Scientist: The starting design is a nanobody against MoaE, an archaeal molybdenum cofactor biosynthesis protein.

The target: MGVHIRVVDENLDSNKLRRHIEEEGCGSIVSFVGLTRGVDEGNKVKRLEFDAWEEKLPEVLTKIANDAVSRFQVKSIVIAHRIGSVDPSQEIVCIHVGSTHRKEGFIACSWLIDELKKQAPLWKKEIRDDGEYWKSGLG

The nanobody: QVQLVESGGGLVQAGGSLRLSCAASGSLSSPANAGWYRQAPGKQRELVAAITILGFKKYADSVKGRFTLSRDNAKNTVYLQMNSLKPEDTAVYYCNVEDGEDYWGQGTQVTVSS

Predicted structure:
């Protein structure tokens, strides 16, 4: 199956990760790369910290990806997410979707982002110039 | 339109227990991600406990082993069982629900006397 999941406490390289897409039969790759914004609610964000159920996070991401393949008939999916400390402008998450045509690729990519934010056992803390805040969601 | 109603707060002696409830009115996509936050006077709002759609839970270190988060999907209600309460737990407790949008209750006061 063309699903590749990475959960790491190190920098992501979304371009390198895209190479895991199984390109046979694909006419399109649609990508999302999530970054740390440097400001939230008017305050400087110094870094993010991600807490996770580390043994369960890859399982949840795999299920979400397999559901997308079934639902949208896409061919290959890469999902990678950081845990631990993430500095501003570093890549937090990347999603690549390989598909026959672009339409299902865009729909699947958008759906994958939303489902990750809803289902993943993953929580985000912002370290800002005015304090530290566990956010209610992943953004 | 979703409205959240917290209940179960009050005054209790140290070592006592309280059970907070958060009932959602209106339509949720289902099931929503939910959590409890608290804010003491002069302090920042902090996470107490959170639960994802799939039932994964996170607790603040200060409440682990004393507080238990649960939900009743049939009643669209989230509960926080608070045992072995300490004066440091005194705060306004806010329910939060995410369902495409971020919803907050008005808060319920918990006061733990020495």
């Amino acid at each position: 199956m063309g699903v590749h999941i990475r959960v790491v406490d190190e920098n992501l390289d979304s371009n390198k990760l895209r190479r895991h897409i199984e390109e046979e039969g694909c006419g399109s790759i649609v990508s999302f790369v999530g970054l740390t914004r440097g400001v939230d609610e008017g305050n400087k964000v110094k870094r993010l910290e991600f807490d996770a159920w580390e043994e369960k996070l890859p399982e949840v991401l795999t299920k979400i990806a397999n559901d997308a393949v079934s639902r949208f008939q896409v061919k290959s999916i890469v999902i990678a997410h950081r845990i631990g400390s993430v500095d501003p402008s570093q890549e937090i998450v990347c999603i690549h979707v390989g598909s026959t045509h672009r339409k299902e690729g865009f729909i699947a990519c958008s759906w994958l982002i939303d489902e990750l934010k809803k289902q993943a056992p993953l929580w985000k803390k912002e370290i800002r110039d005015d304090g530290e805040y566990w956010k209610s969601g992943l953004g | 339109q979703v409205q959240l109603v917290e209940s179960g707060g009050g005054l209790v002696q140290a070592g006592g227990s309280l059970r907070l409830s958060c009932a959602a009115s209106g339509s949720l996509s289902s099931p929503a991600n939910a959590g409890w936050y608290r804010q003491a006077p002069g302090k920042q709002r902090e996470l107490v406990a959170a639960i994802t759609i799939l039932g994964f839970k996170k607790y603040a270190d200060s409440v682990k082993g004393r507080f238990t988060l649960s939900r009743d999907n049939a009643k669209n209600t989230v509960y926080l069982q608070m045992n072995s309460l300490k004066p440091e737990d005194t705060a306004v407790y806010y329910c939060n629900v995410e369902d495409g949008e971020d919803y907050w209750g008005q808060g319920t006061q918990v006061t733990v006397s020495s």

How does it sit?

Colleague: The structures and binding effects here all come from computation, not measurement. Residues are numbered sequentially along each chain, not by an antibody scheme.

In CDR2, Phe56 rests against the target's Trp53, Lys56, Val60 and Pro121, Leu54 against Val60 and Gln119, Ile53 against Lys118, and Thr52 against Trp123. The backbone of binder Lys57 hydrogen-bonds to target Trp53, while binder Lys58 forms a salt bridge with target Asp51 and lies against Trp123 and Trp134.

Asn33 in CDR1 hydrogen-bonds to the target's Lys118 backbone, and Asp102 in CDR3 to its Ser136. Framework residues Gln44 and Leu47 meet target Tyr133 and Trp134. This design is our initial reference.

Scientist: What do N96S and D102S do together in CDR3?

Colleague: Computed binding goes down sharply, and the variant has no reliable pose. In the reference, binder Asn96 grazes target Ser136 and Asp102 hydrogen-bonds to it. Serines may be too short to reach, though neither replacement can be blamed alone.

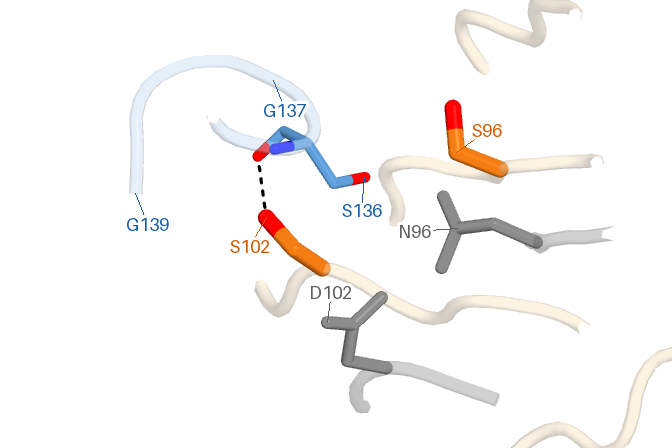
N96S and D102S near target Ser136, Gly137 and Gly139, with old side chains gray, new ones orange and target residues blue. Here and below, any dashes link polar atoms that lie close in one sampled model; the text counts only contacts that most of the models share.

Scientist: And L54V with E98D?

Colleague: That is a much poorer predicted binder, with no dependable placement. Both side chains get shorter. Valine may lose binder Leu54's contact with target Val60 and Gln119, while Glu98 in CDR3 only brushes target Ser136 and Gly137 to begin with. Their effects can't be separated.

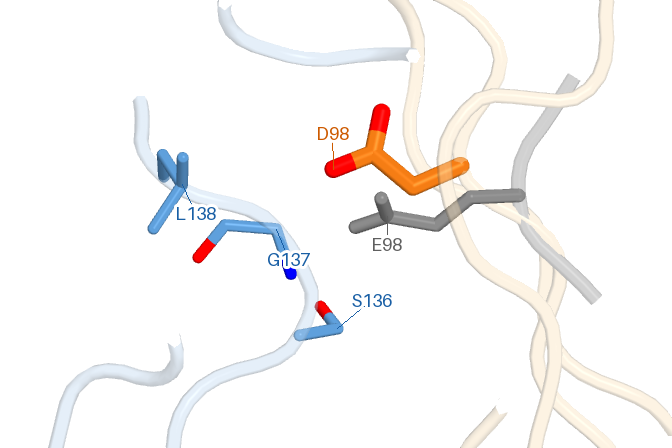
E98D beside target Ser136, Gly137 and Leu138.

Scientist: How about K57I with E98L?

Colleague: Predicted affinity decreases steeply, and the pose becomes uncertain. Both replacements trade a charge for a hydrophobic group. But binder Lys57 bonds to target Trp53 through its backbone, and Glu98 has little contact, so the contacts don't explain the loss.

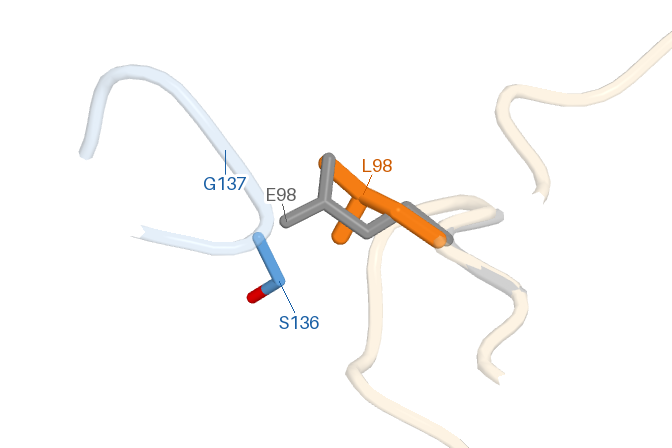
E98L, overlaid on the earlier design's pose, near target Ser136 and Gly137.

Scientist: What happens with T52N in CDR2?

Colleague: The predicted effect is positive. Where threonine leans on target Trp123, asparagine hydrogen-bonds to the target backbone at Gln119 and Ala120. Its amide reaches farther and can both donate and accept hydrogen bonds, which probably suits this loop. The variant becomes the reference.

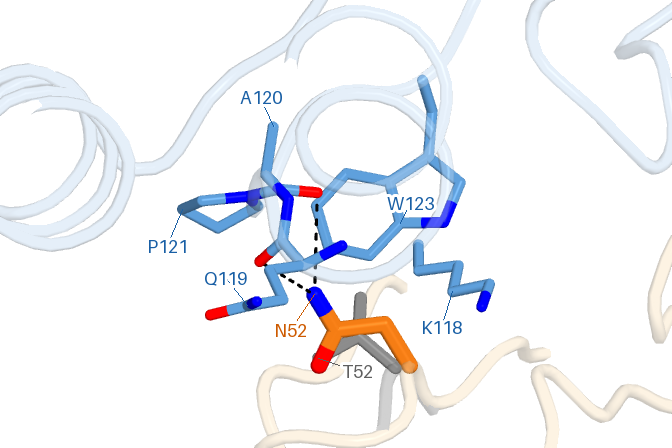
T52N among target Lys118, Gln119, Ala120, Pro121 and Trp123.

Scientist: What about F56K?

Colleague: It is predicted to impair binding severely, and no trustworthy pose emerges. The binder's phenylalanine sits among target Trp53, Lys56, Val60 and Pro121. Lysine likely fails to supply that broad nonpolar face, and it brings a positive charge near the target's own lysine.

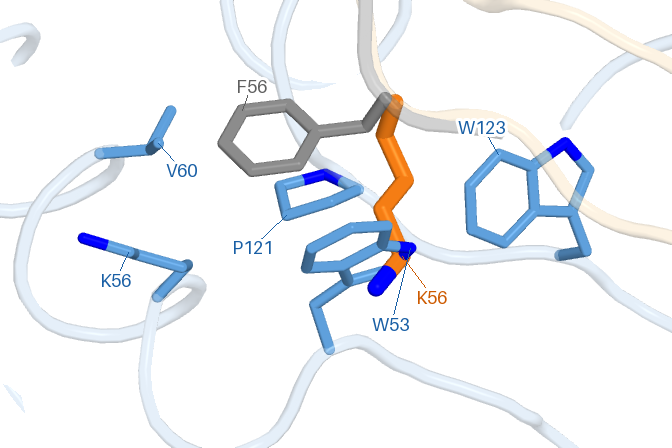
F56K, overlaid on the earlier design's pose, with target Trp53, Lys56, Val60 and Pro121.

Scientist: And I53P, also in CDR2?

Colleague: Predicted affinity is essentially unchanged. Isoleucine touches target Lys118 and Gln119 in the reference, while proline keeps only Lys118. Target Ser136 also loses contact with the binder's framework Tyr37 and gains it with Glu98. The position seems to have some latitude, but the reference keeps isoleucine.

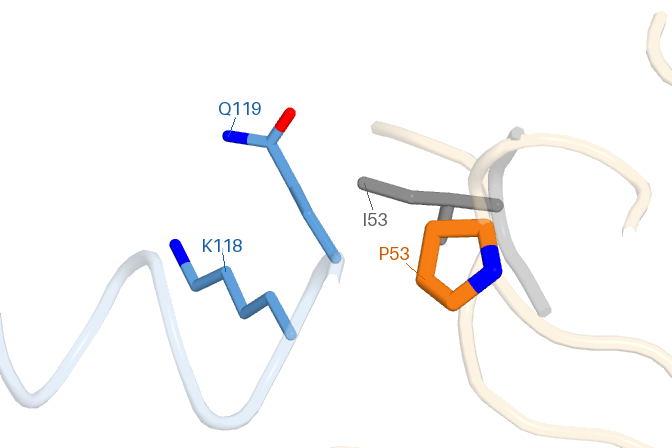
I53P next to target Lys118 and Gln119.

Scientist: How does F56R fare?

Colleague: Computed binding goes down a long way, with no settled pose. Arginine has a flat end group, but it is charged and strongly hydrated. It is presumably a poor substitute for the phenyl ring against target Trp53, Val60 and Pro121.

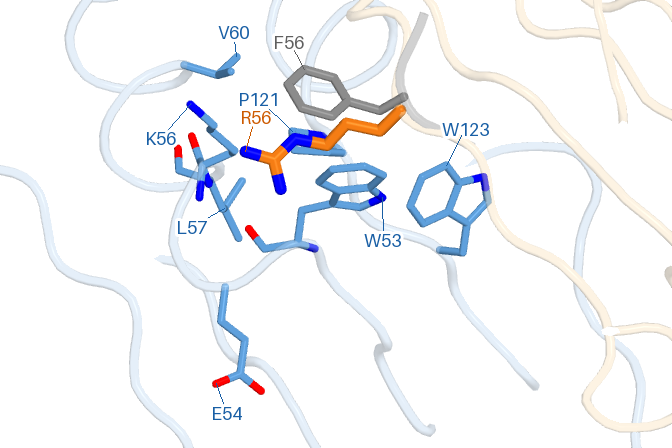
F56R, overlaid on the earlier design's pose, among target Trp53, Lys56, Val60 and Pro121.

Scientist: Take L54F together with K57N.

Colleague: The predicted effect is strongly negative, and the binder can't be placed reliably. Phenylalanine may be too bulky where leucine meets target Val60 and Gln119. Asparagine might instead disturb the binder backbone that bonds to target Trp53. Either or both could be responsible.

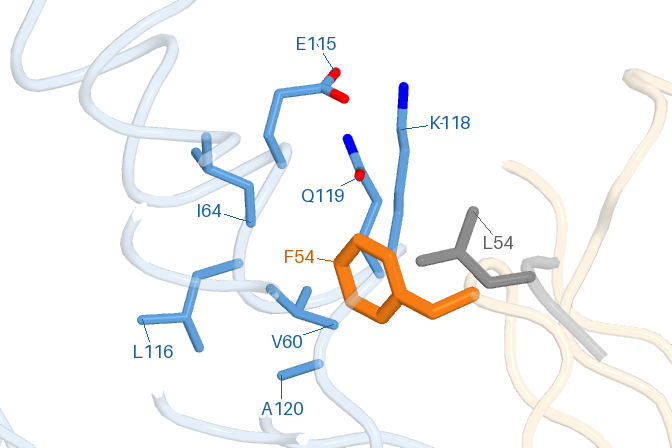
L54F, overlaid on the earlier design's pose, near target Val60, Lys118, Gln119 and Ala120.

Scientist: What do F56V and N96F give?

Colleague: A far poorer predicted binder, without a credible pose. Valine probably covers too little of the target patch around Trp53 and Pro121. Meanwhile, a large ring replaces binder Asn96, which just skims target Ser136, and could crowd that spot. The pairing leaves the cause open.

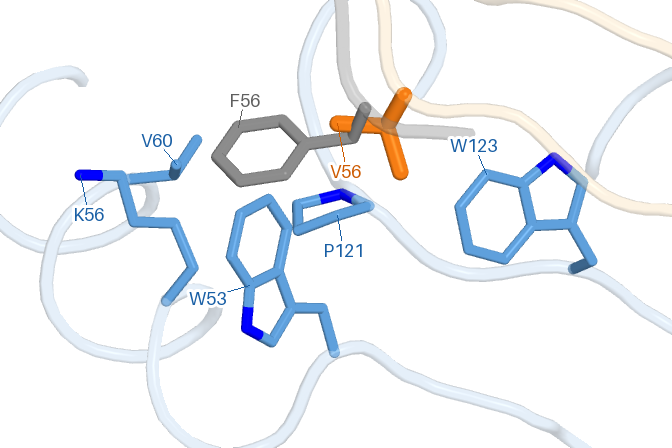
F56V facing target Trp53, Lys56, Val60 and Pro121.

Scientist: And K57T?

Colleague: Predicted affinity increases, and this becomes the reference. The backbone hydrogen bond to target Trp53 persists. Elsewhere, binder Tyr37 trades its contact with target Ser136 for a hydrogen bond to the Trp134 backbone, and binder Glu98 settles against Ser136. Threonine may steady CDR2, but its own contacts don't explain the gain.

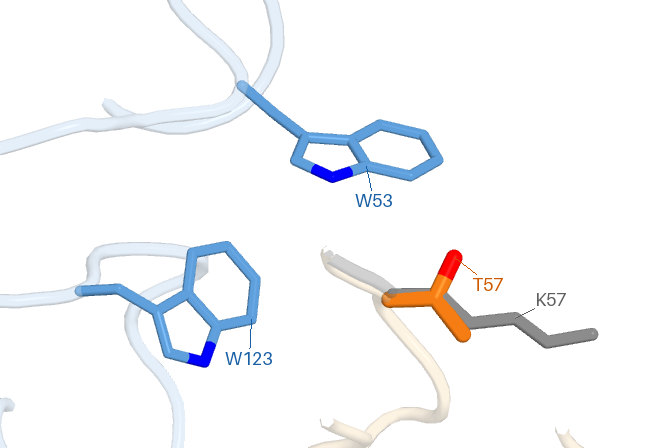
K57T beside target Trp53 and Trp123.

Scientist: What does N33L do in CDR1?

Colleague: Computed binding goes down. In the current reference, asparagine only grazes target Lys117 and Lys118. Leucine does likewise and also brushes Ser136 and Gly137. Binder Tyr37 shifts its hydrogen bonding from target Trp134 to Ser136, while binder Glu98 and Asp102 lose their hold on that serine. A hydrophobic group may unsettle this polar neighborhood.

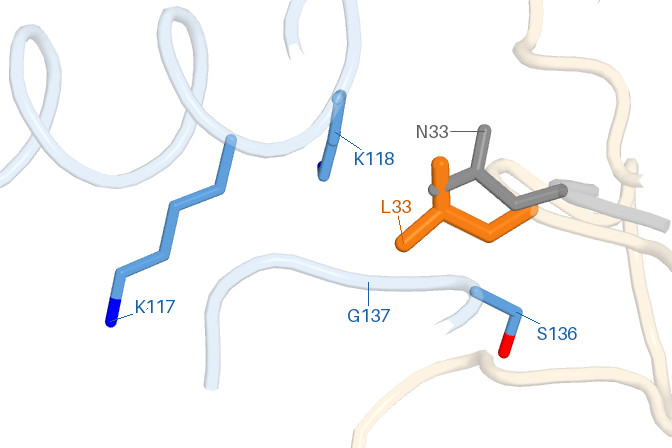
N33L near target Lys117, Lys118, Ser136 and Gly137.

Scientist: How about F56I?

Colleague: Predicted affinity decreases greatly, and no convincing pose remains. Isoleucine is nonpolar too, so hydrophobicity alone seems insufficient. The target's Trp53, Lys56, Val60 and Pro121 apparently favor the size and flatness of a ring.

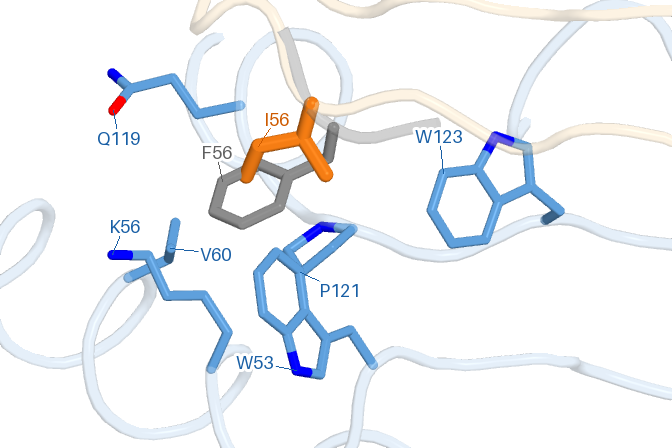
F56I among target Trp53, Lys56, Val60 and Pro121.

Scientist: And L54A combined with T57S?

Colleague: The pair is predicted to impair binding. Alanine keeps leucine's contact with target Gln119 but no longer reaches Val60. Serine lacks threonine's backbone bond to target Trp53 and only brushes Trp123. Binder Asn33 and Tyr37 gain bonds to the target backbone, but Glu98 and Asp102 let go of target Ser136. This variant alone can't apportion the loss.

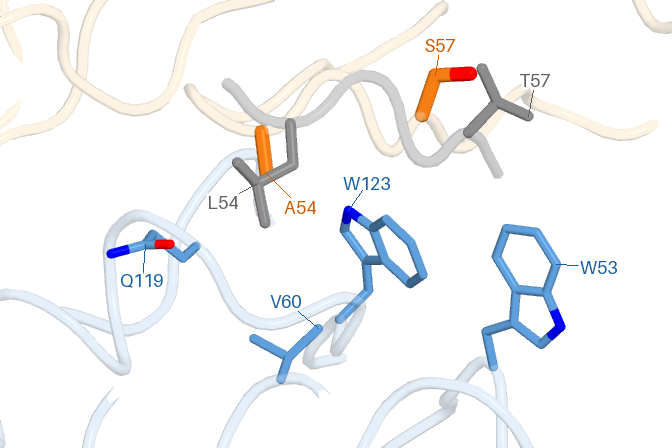
L54A and T57S with target Trp53, Val60, Gln119 and Trp123.

Scientist: What about T57S by itself?

Colleague: Computed binding stays about level, so the reference keeps threonine. Serine retains the backbone bond to target Trp53, and threonine's methyl seems dispensable. That points to L54A, alone or in combination, as the problem in the previous pair.

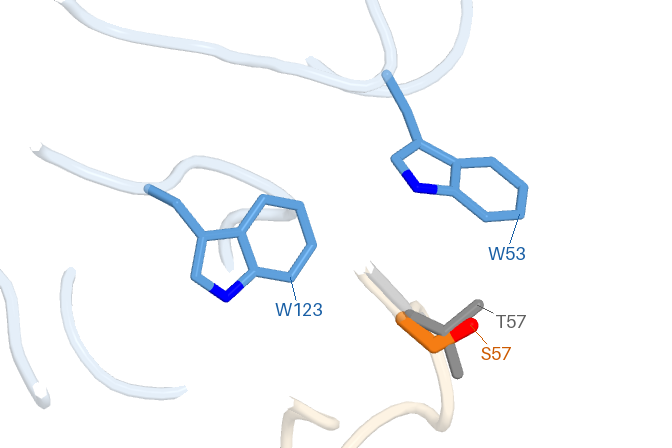
T57S beside target Trp53 and Trp123.

Scientist: What is the effect of K58M in CDR2?

Colleague: The predicted effect is negative. Methionine still lies against target Trp123 and Trp134, but it gives up lysine's salt bridge to Asp51, apparently without enough in return. Binder Tyr37 loses its bond to target Trp134, and Glu98 its contact with Ser136. Binder Gln44 swaps a bond to the target's Asp130 backbone for bonds to Arg128 and the Asp130 side chain.

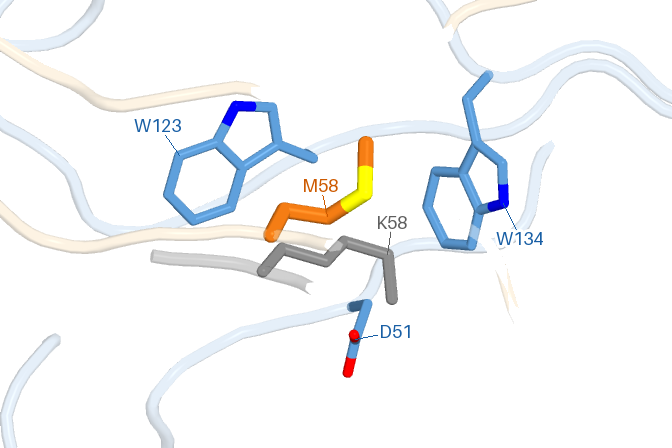
K58M near target Asp51, Trp123 and Trp134.

Scientist: And P31I with K58F?

Colleague: That is a better predicted binder, and it becomes the reference. Position 31, in CDR1, has no lasting target contact as proline or isoleucine. Phenylalanine also forfeits the salt bridge to target Asp51, but a rigid ring may fit Trp123 and Trp134 better than methionine does. Still, P31I could act through loop shape, so neither replacement gets sole credit.

Binder Asn33 now bonds to the target backbone at Lys117, and Tyr37 at Ser136 instead of Trp134. Binder Gln44 loses its bond to the target's Asp130 backbone, and Glu98 its contact with Ser136.

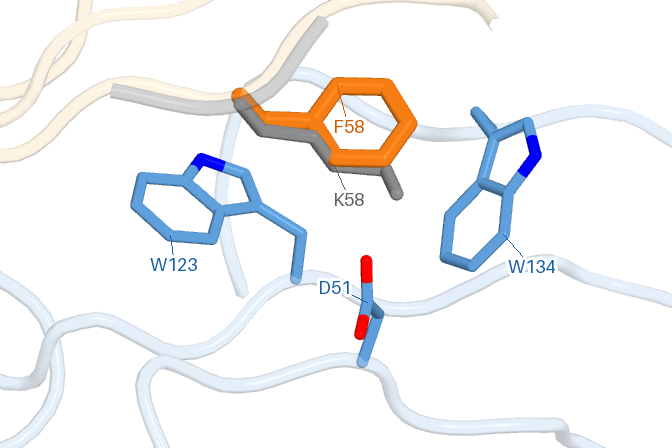
K58F with target Asp51, Trp123 and Trp134.

Scientist: What does N52D do?

Colleague: It is predicted to impair binding drastically, leaving no reliable pose. Binder Asn52 hydrogen-bonds to the target backbone at Gln119 and Ala120. Aspartate has nearly the same shape, but lacks the donor group and adds a negative charge, which backbone carbonyl oxygens would likely repel.

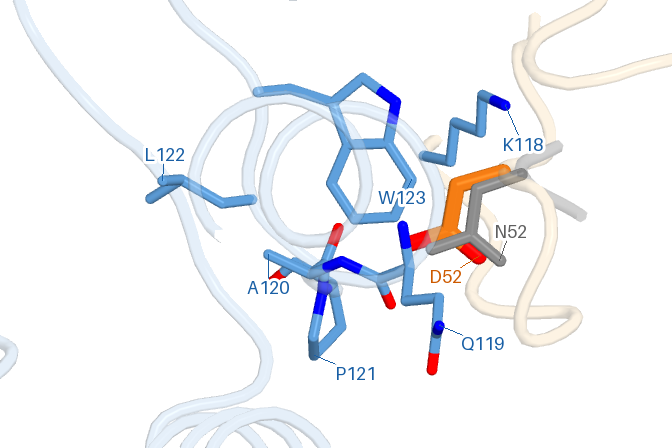
N52D, overlaid on the earlier design's pose, near target Gln119, Ala120, Pro121 and Trp123.

Scientist: Which design comes out best overall?

Colleague: The one carrying P31I, T52N, K57T and K58F. It is a far better predicted binder than the start, with a confidently modelled interface.

Its sequence: QVQLVESGGGLVQAGGSLRLSCAASGSLSSIANAGWYRQAPGKQRELVAAINILGFTFYADSVKGRFTLSRDNAKNTVYLQMNSLKPEDTAVYYCNVEDGEDYWGQGTQVTVSS

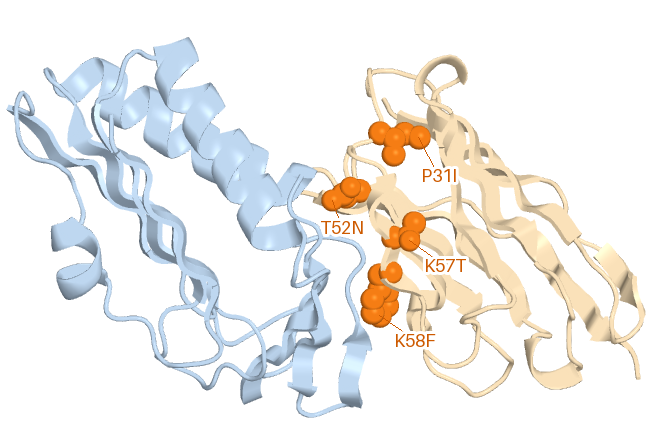
The whole final complex, with the target pale blue, the binder pale orange and side chains that differ from the start as orange spheres.

Scientist: So what does this target want from a binder?

Colleague: The predictions favor an interface carried by CDR2. They favor phenylalanine at binder position 56, against target Trp53, Lys56, Val60 and Pro121, and a neutral amide at 52 for the target's Gln119 and Ala120 backbone. Leucine at 54 reaches target Val60, though its alternatives appear only in paired replacements. At 57, threonine or serine serves, with the backbone bonding to target Trp53. Phenylalanine at 58, together with Ile31, suits the target's Trp123 and Trp134, and position 53 tolerates proline.

Around target Lys117 and the stretch from Ser136 to Gly139, the predictions favor keeping the binder's polar Asn33, Tyr37, Asn96 and Glu98, and probably Asp102, although only Asn33 is replaced on its own. They argue against charged or branched aliphatic side chains at 56, aspartate at 52, leucine at 33 and methionine at 58.